Shaping a nanobody loop for nicotinate nucleotide adenylyltransferase

The chemical problem at this site was how to satisfy polar and aromatic surfaces with the same stretch of binder. The target, nicotinate (nicotinamide) nucleotide adenylyltransferase from Succinimonas, set histidines, arginines and exposed backbone groups beside tyrosine and tryptophan rings. The structures and outcomes that follow were all computed, and none was measured.

Target sequence: MIKLGILGGTFDPFHLGHLLILRESMKALSLDRAVVEPNFIPYYREQPVLSGDERLEICRLSVAGMPGVSVSDREVRRGVYTPTYSLLREIRAAEPDTAPVFIIGMDSFLYLHKWQNGPGIPEAGNLAVLKRPGYILKPETLPPELRAIYEKYRAPDNRVTAHSGQIFFLDTPETDISATRIRNLLRRGDLAEAGKYLAPAALPRIDEILKQRLTRSDSGE

Starting nanobody (VHH): QVQLQESGGGLVQAGGSLRLSCAASGSISRVFFMGWYRQAPGKEREQVAGIYKNGITKYADSVKGRFTISRDNDTVYLQMNSLKPEDTAVYYCAAKSTVSDEMPEEVGYWGQGTQVTVSS

A model of the two together, with the target as the first chain:
Amino acid sequence: MIKLGILGGTFDPFHLGHLLILRESMKALSLDRAVVEPNFIPYYREQPVLSGDERLEICRLSVAGMPGVSVSDREVRRGVYTPTYSLLREIRAAEPDTAPVFIIGMDSFLYLHKWQNGPGIPEAGNLAVLKRPGYILKPETLPPELRAIYEKYRAPDNRVTAHSGQIFFLDTPETDISATRIRNLLRRGDLAEAGKYLAPAALPRIDEILKQRLTRSDSGE
Amino acid sequence: QVQLQESGGGLVQAGGSLRLSCAASGSISRVFFMGWYRQAPGKEREQVAGIYKNGITKYADSVKGRFTISRDNDTVYLQMNSLKPEDTAVYYCAAKSTVSDEMPEEVGYWGQGTQVTVSS
């Protein structure tokens, strides 16, 4: 059974907090591989600053030094947003010997019952939930539907033993890195400060992309 | 969390009109869709009409030409004209947002529902 971590997100841009999440999750769960899954953002939603291809490129540069980590282009290539439930079912169907573990923060877990097919997600695959500053798990305060999910699927340890049905609550270092803050720094041209939160390998490419956009915007007719 | 406050339901004769409204409040900055669903007794809930933040609208085939969805800031309206007995249902306002800035997973919110009854 191949244990596969999956980190989904907008990644606008990918940052060192995402790298930490990947490293800590792979260590805590003894994952064999991990995949970074940049989402496609439908035209009717606010669009990321970086294009799909730019987000893919920055992800690849950022994880290039991590053994067993790859970047999937499936959503960007298809041009279709893929809910997590559907993604997990697709992976399970294509890779029958793989046990997927979808990696999320506590802030995301606290809304799991409201996700598209949220109550069905633990049957489609496994989940890993990482600590986030300001988000505390108190089972007795969870909404009833979410509490039922927690009680049914919470794993007693960090051993991935099934293709689905396990939710792991990891005791990992917390990080307070935000793509929004990074984007704000980049808009102001503060690459030195923004670079503190970005993989060194990705920084020159991010700088180049932003310079090209400012030049095109200024020269627009 | 997003809160949805519905109003405007009631009893009306076939061929008549009603206007439903739904005001959204709370953590609404990431709401990208608001719409109306309906559920008749013993039936599954079905989408009636929706409006995206960018102004795009969509309608179920059964209501095209009779119903109009519109938005004024954080309030959406459903103008229902030429009502038929088969339009009788509980009408629910719904909103969709994203979980967070970095997780674009869609989450849904529902209003309490408002009864629309169309008598023959």

Numbering is sequential along each chain, not by an antibody scheme. Initially, the binder's CDR3 made most of the contacts, reaching the target's His15, His18 and Thr180, the loop from Asn39 to Arg45, and the region from Ser108 to Trp115. CDR1 and CDR2 rested against target Tyr43, Tyr44 and Arg45. Each variant was built on and compared with the best design so far, the template, and every swap was in the binder.

1. With E106L, in CDR3, predicted binding was weaker. The binder's Glu106 had formed a salt bridge with target Arg45, besides lying against Tyr81 and hydrogen-bonding to it through its own backbone. Leucine gave these up for a backbone hydrogen bond with target Gln116, and binder Val107 came off Trp115. Removing the arginine's charge partner was the likely cost.

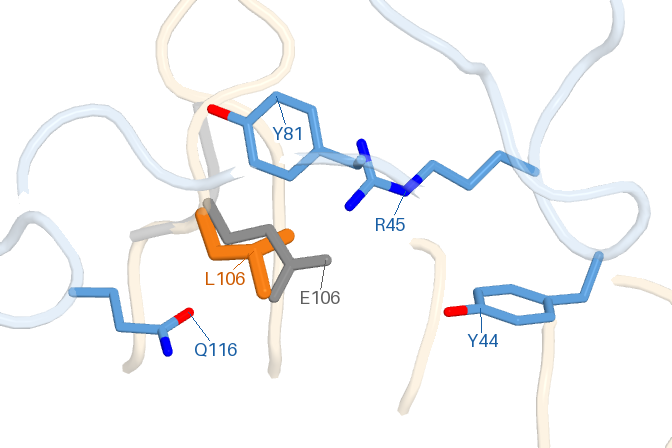
E106L beside target Tyr44, Arg45, Tyr81 and Gln116, with the old side chain gray, the new one orange and the target's residues blue. Each close-up shows one of several predicted models, with close polar atoms joined by dashes; some don't hold up in repeat predictions, and the text doesn't count them.

2. The CDR3 pair E106P/Y109P was a far poorer predicted binder. The model could no longer place the nanobody with confidence, so there were no new contacts to interpret. The swaps removed the side chains that had met target Arg45 and Lys114, and proline also restricts the backbone and lacks an amide hydrogen. Either swap could have disrupted the loop.

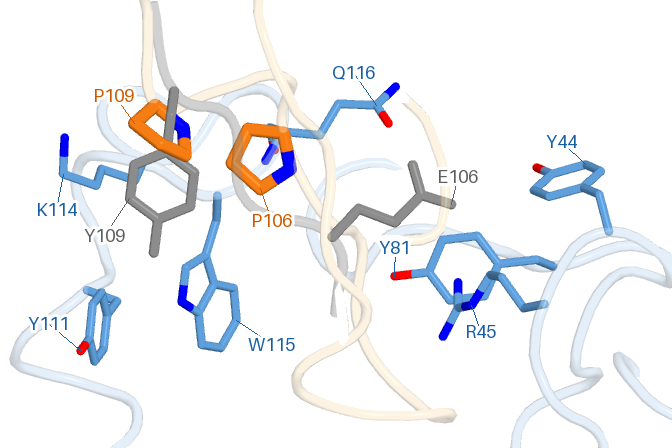
E106P/Y109P laid onto the earlier design's pose, near target Arg45, Tyr81 and Lys114.

3. V99L/G108W, also in CDR3, outperformed the template in silico and replaced it. The binder's Leu99 kept valine's contacts with target Ser108 and Trp115 and reached Tyr111 as well. Its Trp108 preserved glycine's backbone hydrogen bond with target Lys114 while adding a hydrogen bond to Gln116. Both larger side chains thus extended the interface without giving up the old contacts, though their separate contributions were unresolved.

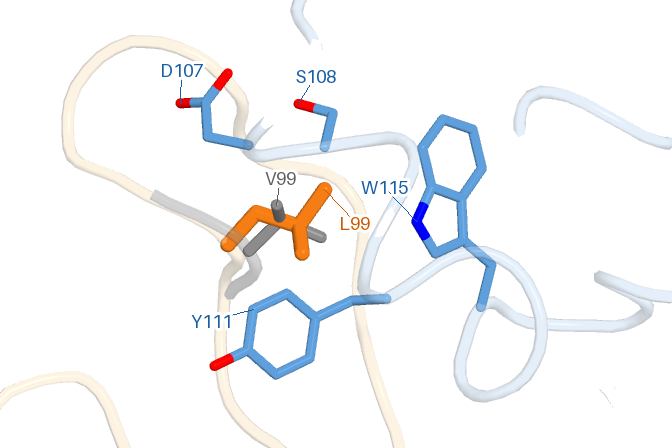
V99L among target Asp107, Ser108, Tyr111 and Trp115.

4. L99V/W108T ranked worse. Back at valine, binder position 99 no longer reached target Tyr111, and Thr108 held the backbone bond with Lys114 but not the bond to Gln116. Elsewhere, binder Asp101 lost a backbone hydrogen bond to target Thr10, and contacts around Tyr81 rearranged. The result supported the larger pair, again without separating its members.

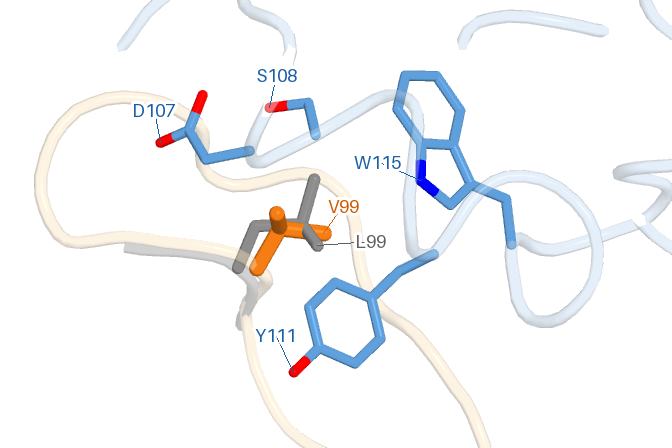
L99V with target Asp107, Ser108, Tyr111 and Trp115.

5. D101S/E102D, in the middle of CDR3, left predicted binding about the same, and the template stayed. Binder Asp101 had hydrogen-bonded to target Thr180 and paired with Arg183, while Glu102 reached His15, His18 and the backbone of Ala179. In the variant, Ser101 hydrogen-bonded to Arg183 and the shorter Asp102 left the histidines to take over the salt bridge. Both backbone bonds to target Thr10 survived, so this polar region apparently accepted another arrangement of partners.

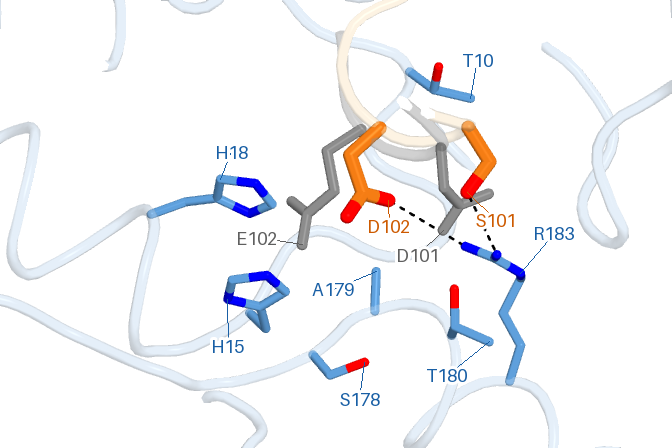
D101S/E102D near target Thr10, His15, His18, Thr180 and Arg183.

6. The predicted effect of F32G/D101E, in CDR1 and CDR3 respectively, was strongly negative. The binder's Phe32 had covered target Tyr44 and Arg45, whereas glycine only grazed Tyr44. Glu101 kept the hydrogen bond to target Thr180 but lost Thr10 and the Arg183 salt bridge, despite its unchanged charge. Binder Glu106 also left Tyr81. Lost aromatic packing and an overlong acid were both plausible causes.

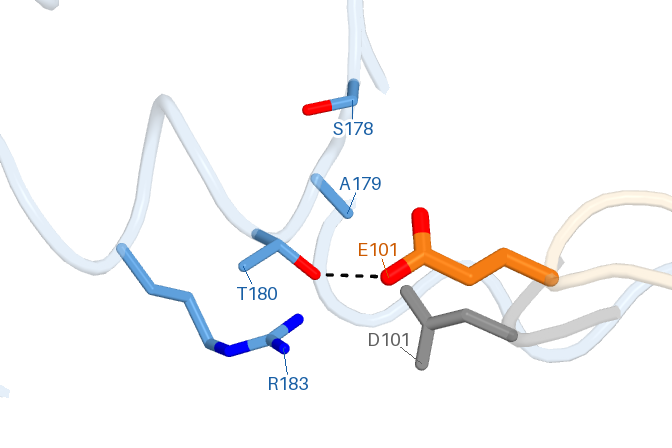
D101E beside target Ser178, Ala179, Thr180 and Arg183.

7. P104S, in CDR3, gave a better predicted binder, which became the template. Proline had sat against target Gly9, Asn39 and Ile41. Serine gave up Gly9 and Ile41 but added a hydrogen bond to Asn39 and kept the backbone bond to Arg45. Binder Glu106 gained a hydrogen bond to target Tyr44, although Leu99 slipped off Trp115. A small, less constrained residue may have let the loop settle better against these polar groups.

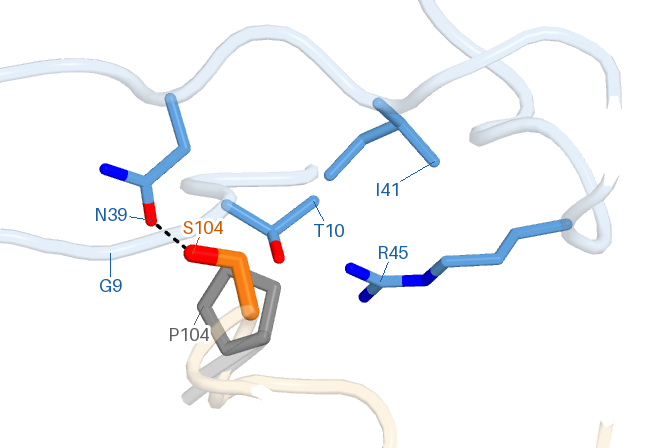
P104S among target Gly9, Thr10, Asn39, Ile41 and Arg45.

8. T98I/Y109V, toward the ends of CDR3, underperformed badly in silico. Binder position 98 only brushed target Arg45 with either side chain. Tyr109 had lain against target Lys114, where a ring can cover the lysine's hydrocarbon stem, but valine found no lasting contact. The binder's Asp101 also lost its salt bridge with Arg183, and Trp108 its bond to Gln116. These wider changes suggested a shifted loop, for which either swap could have been responsible.

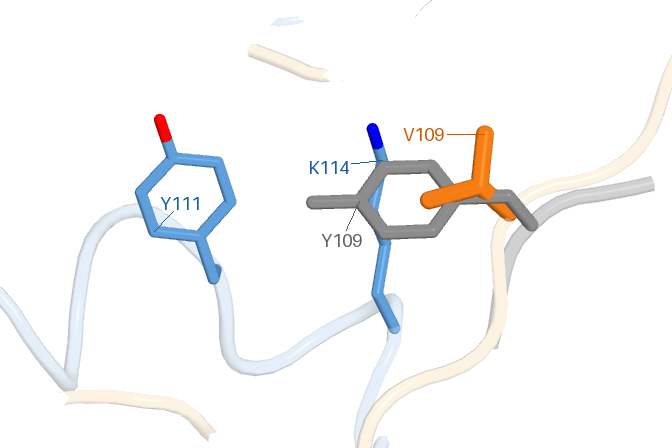
Y109V next to target Tyr111 and Lys114.

9. For L99H/E102Y, predicted binding was weaker. The binder's His99 kept leucine's contact with target Tyr111, added Ser108 and hydrogen-bonded to Trp115. Tyr102 held the backbone bond with target Thr10 but traded His15, His18 and Ala179 for Asp107, Ser108 and Arg132. Meanwhile, binder Asp101 lost Thr10 and Arg183. Unlike in variant 5, no acid took over the salt bridge, which may have outweighed the new contacts.

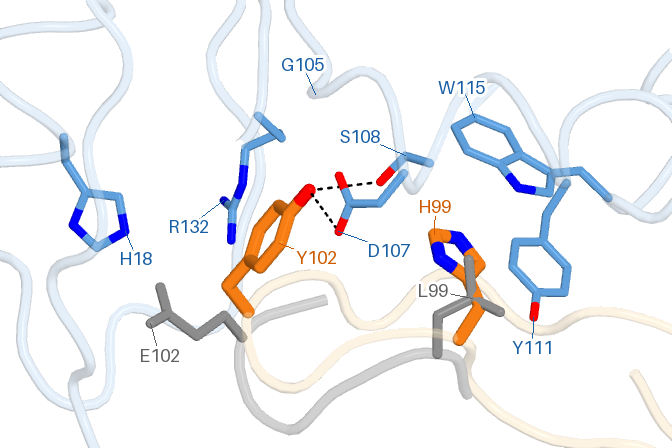
L99H/E102Y with target His18, Asp107, Ser108, Tyr111, Trp115 and Arg132.

10. S104D ranked worse than the template. Aspartate formed a salt bridge with target Arg45 and touched Asn39 and Ile41, but serine's hydrogen bond to Asn39 and backbone bond to Arg45 were gone. Binder Asp101 also lost its backbone bond to Thr10. Since binder Glu106 already paired with Arg45, another acid probably gained too little to pay for shedding its water and disturbing the loop.

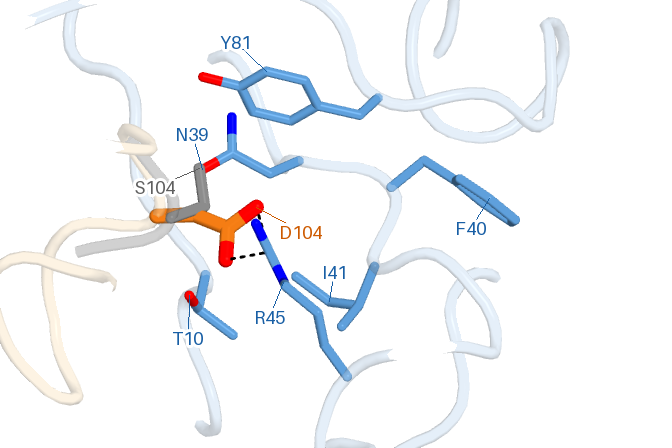
S104D near target Thr10, Asn39, Ile41, Arg45 and Tyr81.

11. L99A/D101V was a much poorer predicted binder. Alanine scarcely reached the target surface around Tyr111, where leucine had rested. Valine, with no polar side chain to offer target Thr180 or Arg183, made no stable contact, and the backbone bond to Thr10 went too. Binder Trp108 also lost Gln116. Hydrophobic packing and polar anchoring had been removed together, so the penalty could not be assigned to one swap.

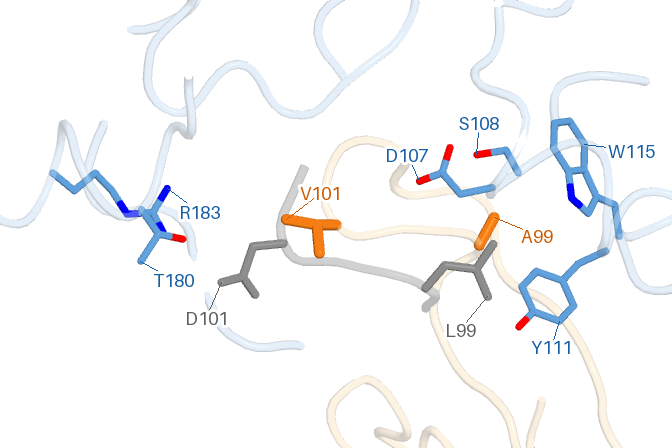
L99A/D101V with target Ser108, Tyr111, Trp115, Thr180 and Arg183.

12. The predicted effect of S104Y/E106D was negative. The binder's Tyr104 spread across target Asn39, Pro42, Arg45 and Tyr81 and hydrogen-bonded to Arg45, but lacked serine's hydrogen bond to Asn39. Asp106 retained only the Arg45 salt bridge, losing glutamate's contacts with target Tyr44 and Tyr81. The shorter acid may have lacked reach, or the bulky ring may have displaced it.

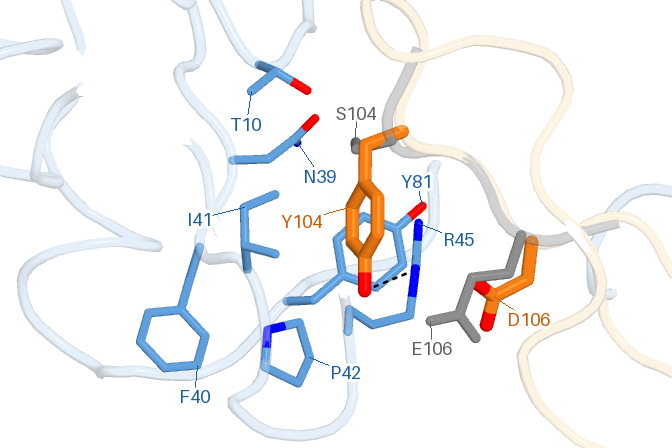
S104Y/E106D among target Asn39, Pro42, Arg45 and Tyr81.

13. W108D ranked far worse, and no reliable binding pose emerged. Tryptophan had bonded to target Lys114 through the backbone and to Gln116 as well. Losing the latter bond seemed an incomplete explanation, since glycine and threonine had also lacked it and still allowed a defined pose. Another negative charge on an already acidic loop may have been unfavorable, but there were no contacts to confirm this.

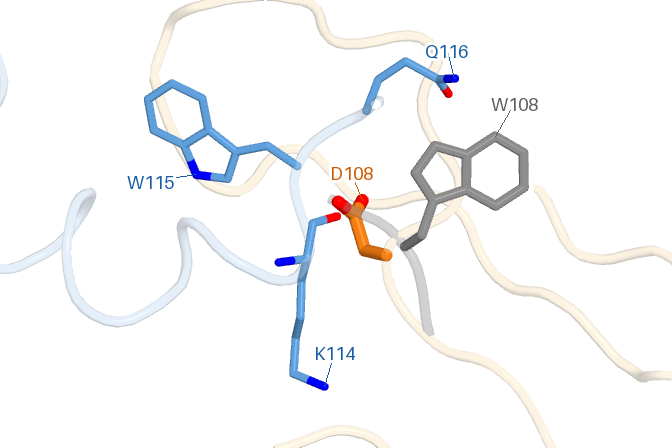
W108D laid onto the earlier design's pose, beside target Lys114, Trp115 and Gln116.

14. With K58E/S104A, predicted binding was essentially unchanged, and the template was kept. The binder's Lys58, in CDR2, had only skimmed target Tyr43, and glutamate made no persistent contact. Ala104 hydrogen-bonded to target Asn39 and Arg45 through its backbone and nestled against Asn39 and Tyr81. Unless the swaps offset each other, small size and lack of charge mattered more here than serine's hydroxyl.

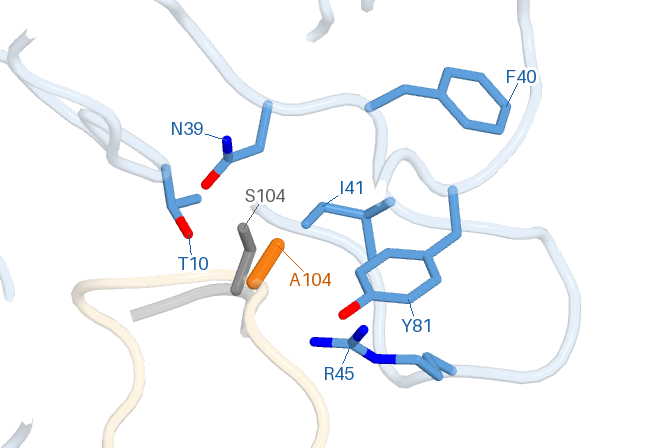
S104A near target Thr10, Asn39, Ile41, Arg45 and Tyr81.

The best design overall was variant 7, carrying V99L/P104S/G108W. It outperformed the starting nanobody in silico, and its interface was predicted with confidence.

Final sequence: QVQLQESGGGLVQAGGSLRLSCAASGSISRVFFMGWYRQAPGKEREQVAGIYKNGITKYADSVKGRFTISRDNDTVYLQMNSLKPEDTAVYYCAAKSTLSDEMSEEVWYWGQGTQVTVSS

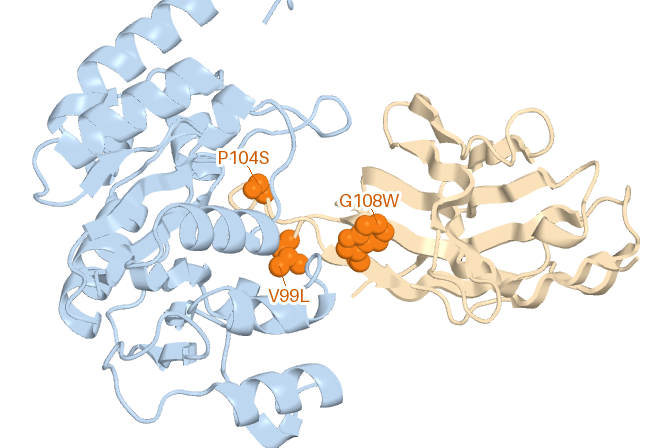
The whole final complex, with the target pale blue, the binder pale orange and the side chains that differ from the start as orange spheres.

For this target, the predictions favored a CDR3 with acidic anchors flanked by larger hydrophobic and aromatic side chains. Binder Asp101 and Glu102 served target Thr10, His15, His18, Thr180 and Arg183, although a serine and aspartate pair did about as well. Glu106 suited target Arg45, Tyr44 and Tyr81, while position 104 preferred something small and uncharged beside Asn39. Leu99 against target Tyr111 and Trp108 by Gln116 were favored together. The best design also kept Phe32 against target Tyr44 and Tyr109 against Lys114, neither tested alone, and Glu105 at Thr84 and Val107 at Trp115, neither varied.

The clearest things to avoid, from single swaps, were leucine at 106 and aspartate at 104 or 108. Paired swaps also argued against prolines at 106 and 109, bulky rings at 102 or 104, and trimming the side chains at 32, 99 or 109. New contacts tended to help in the predictions only when the loop's existing polar anchors survived.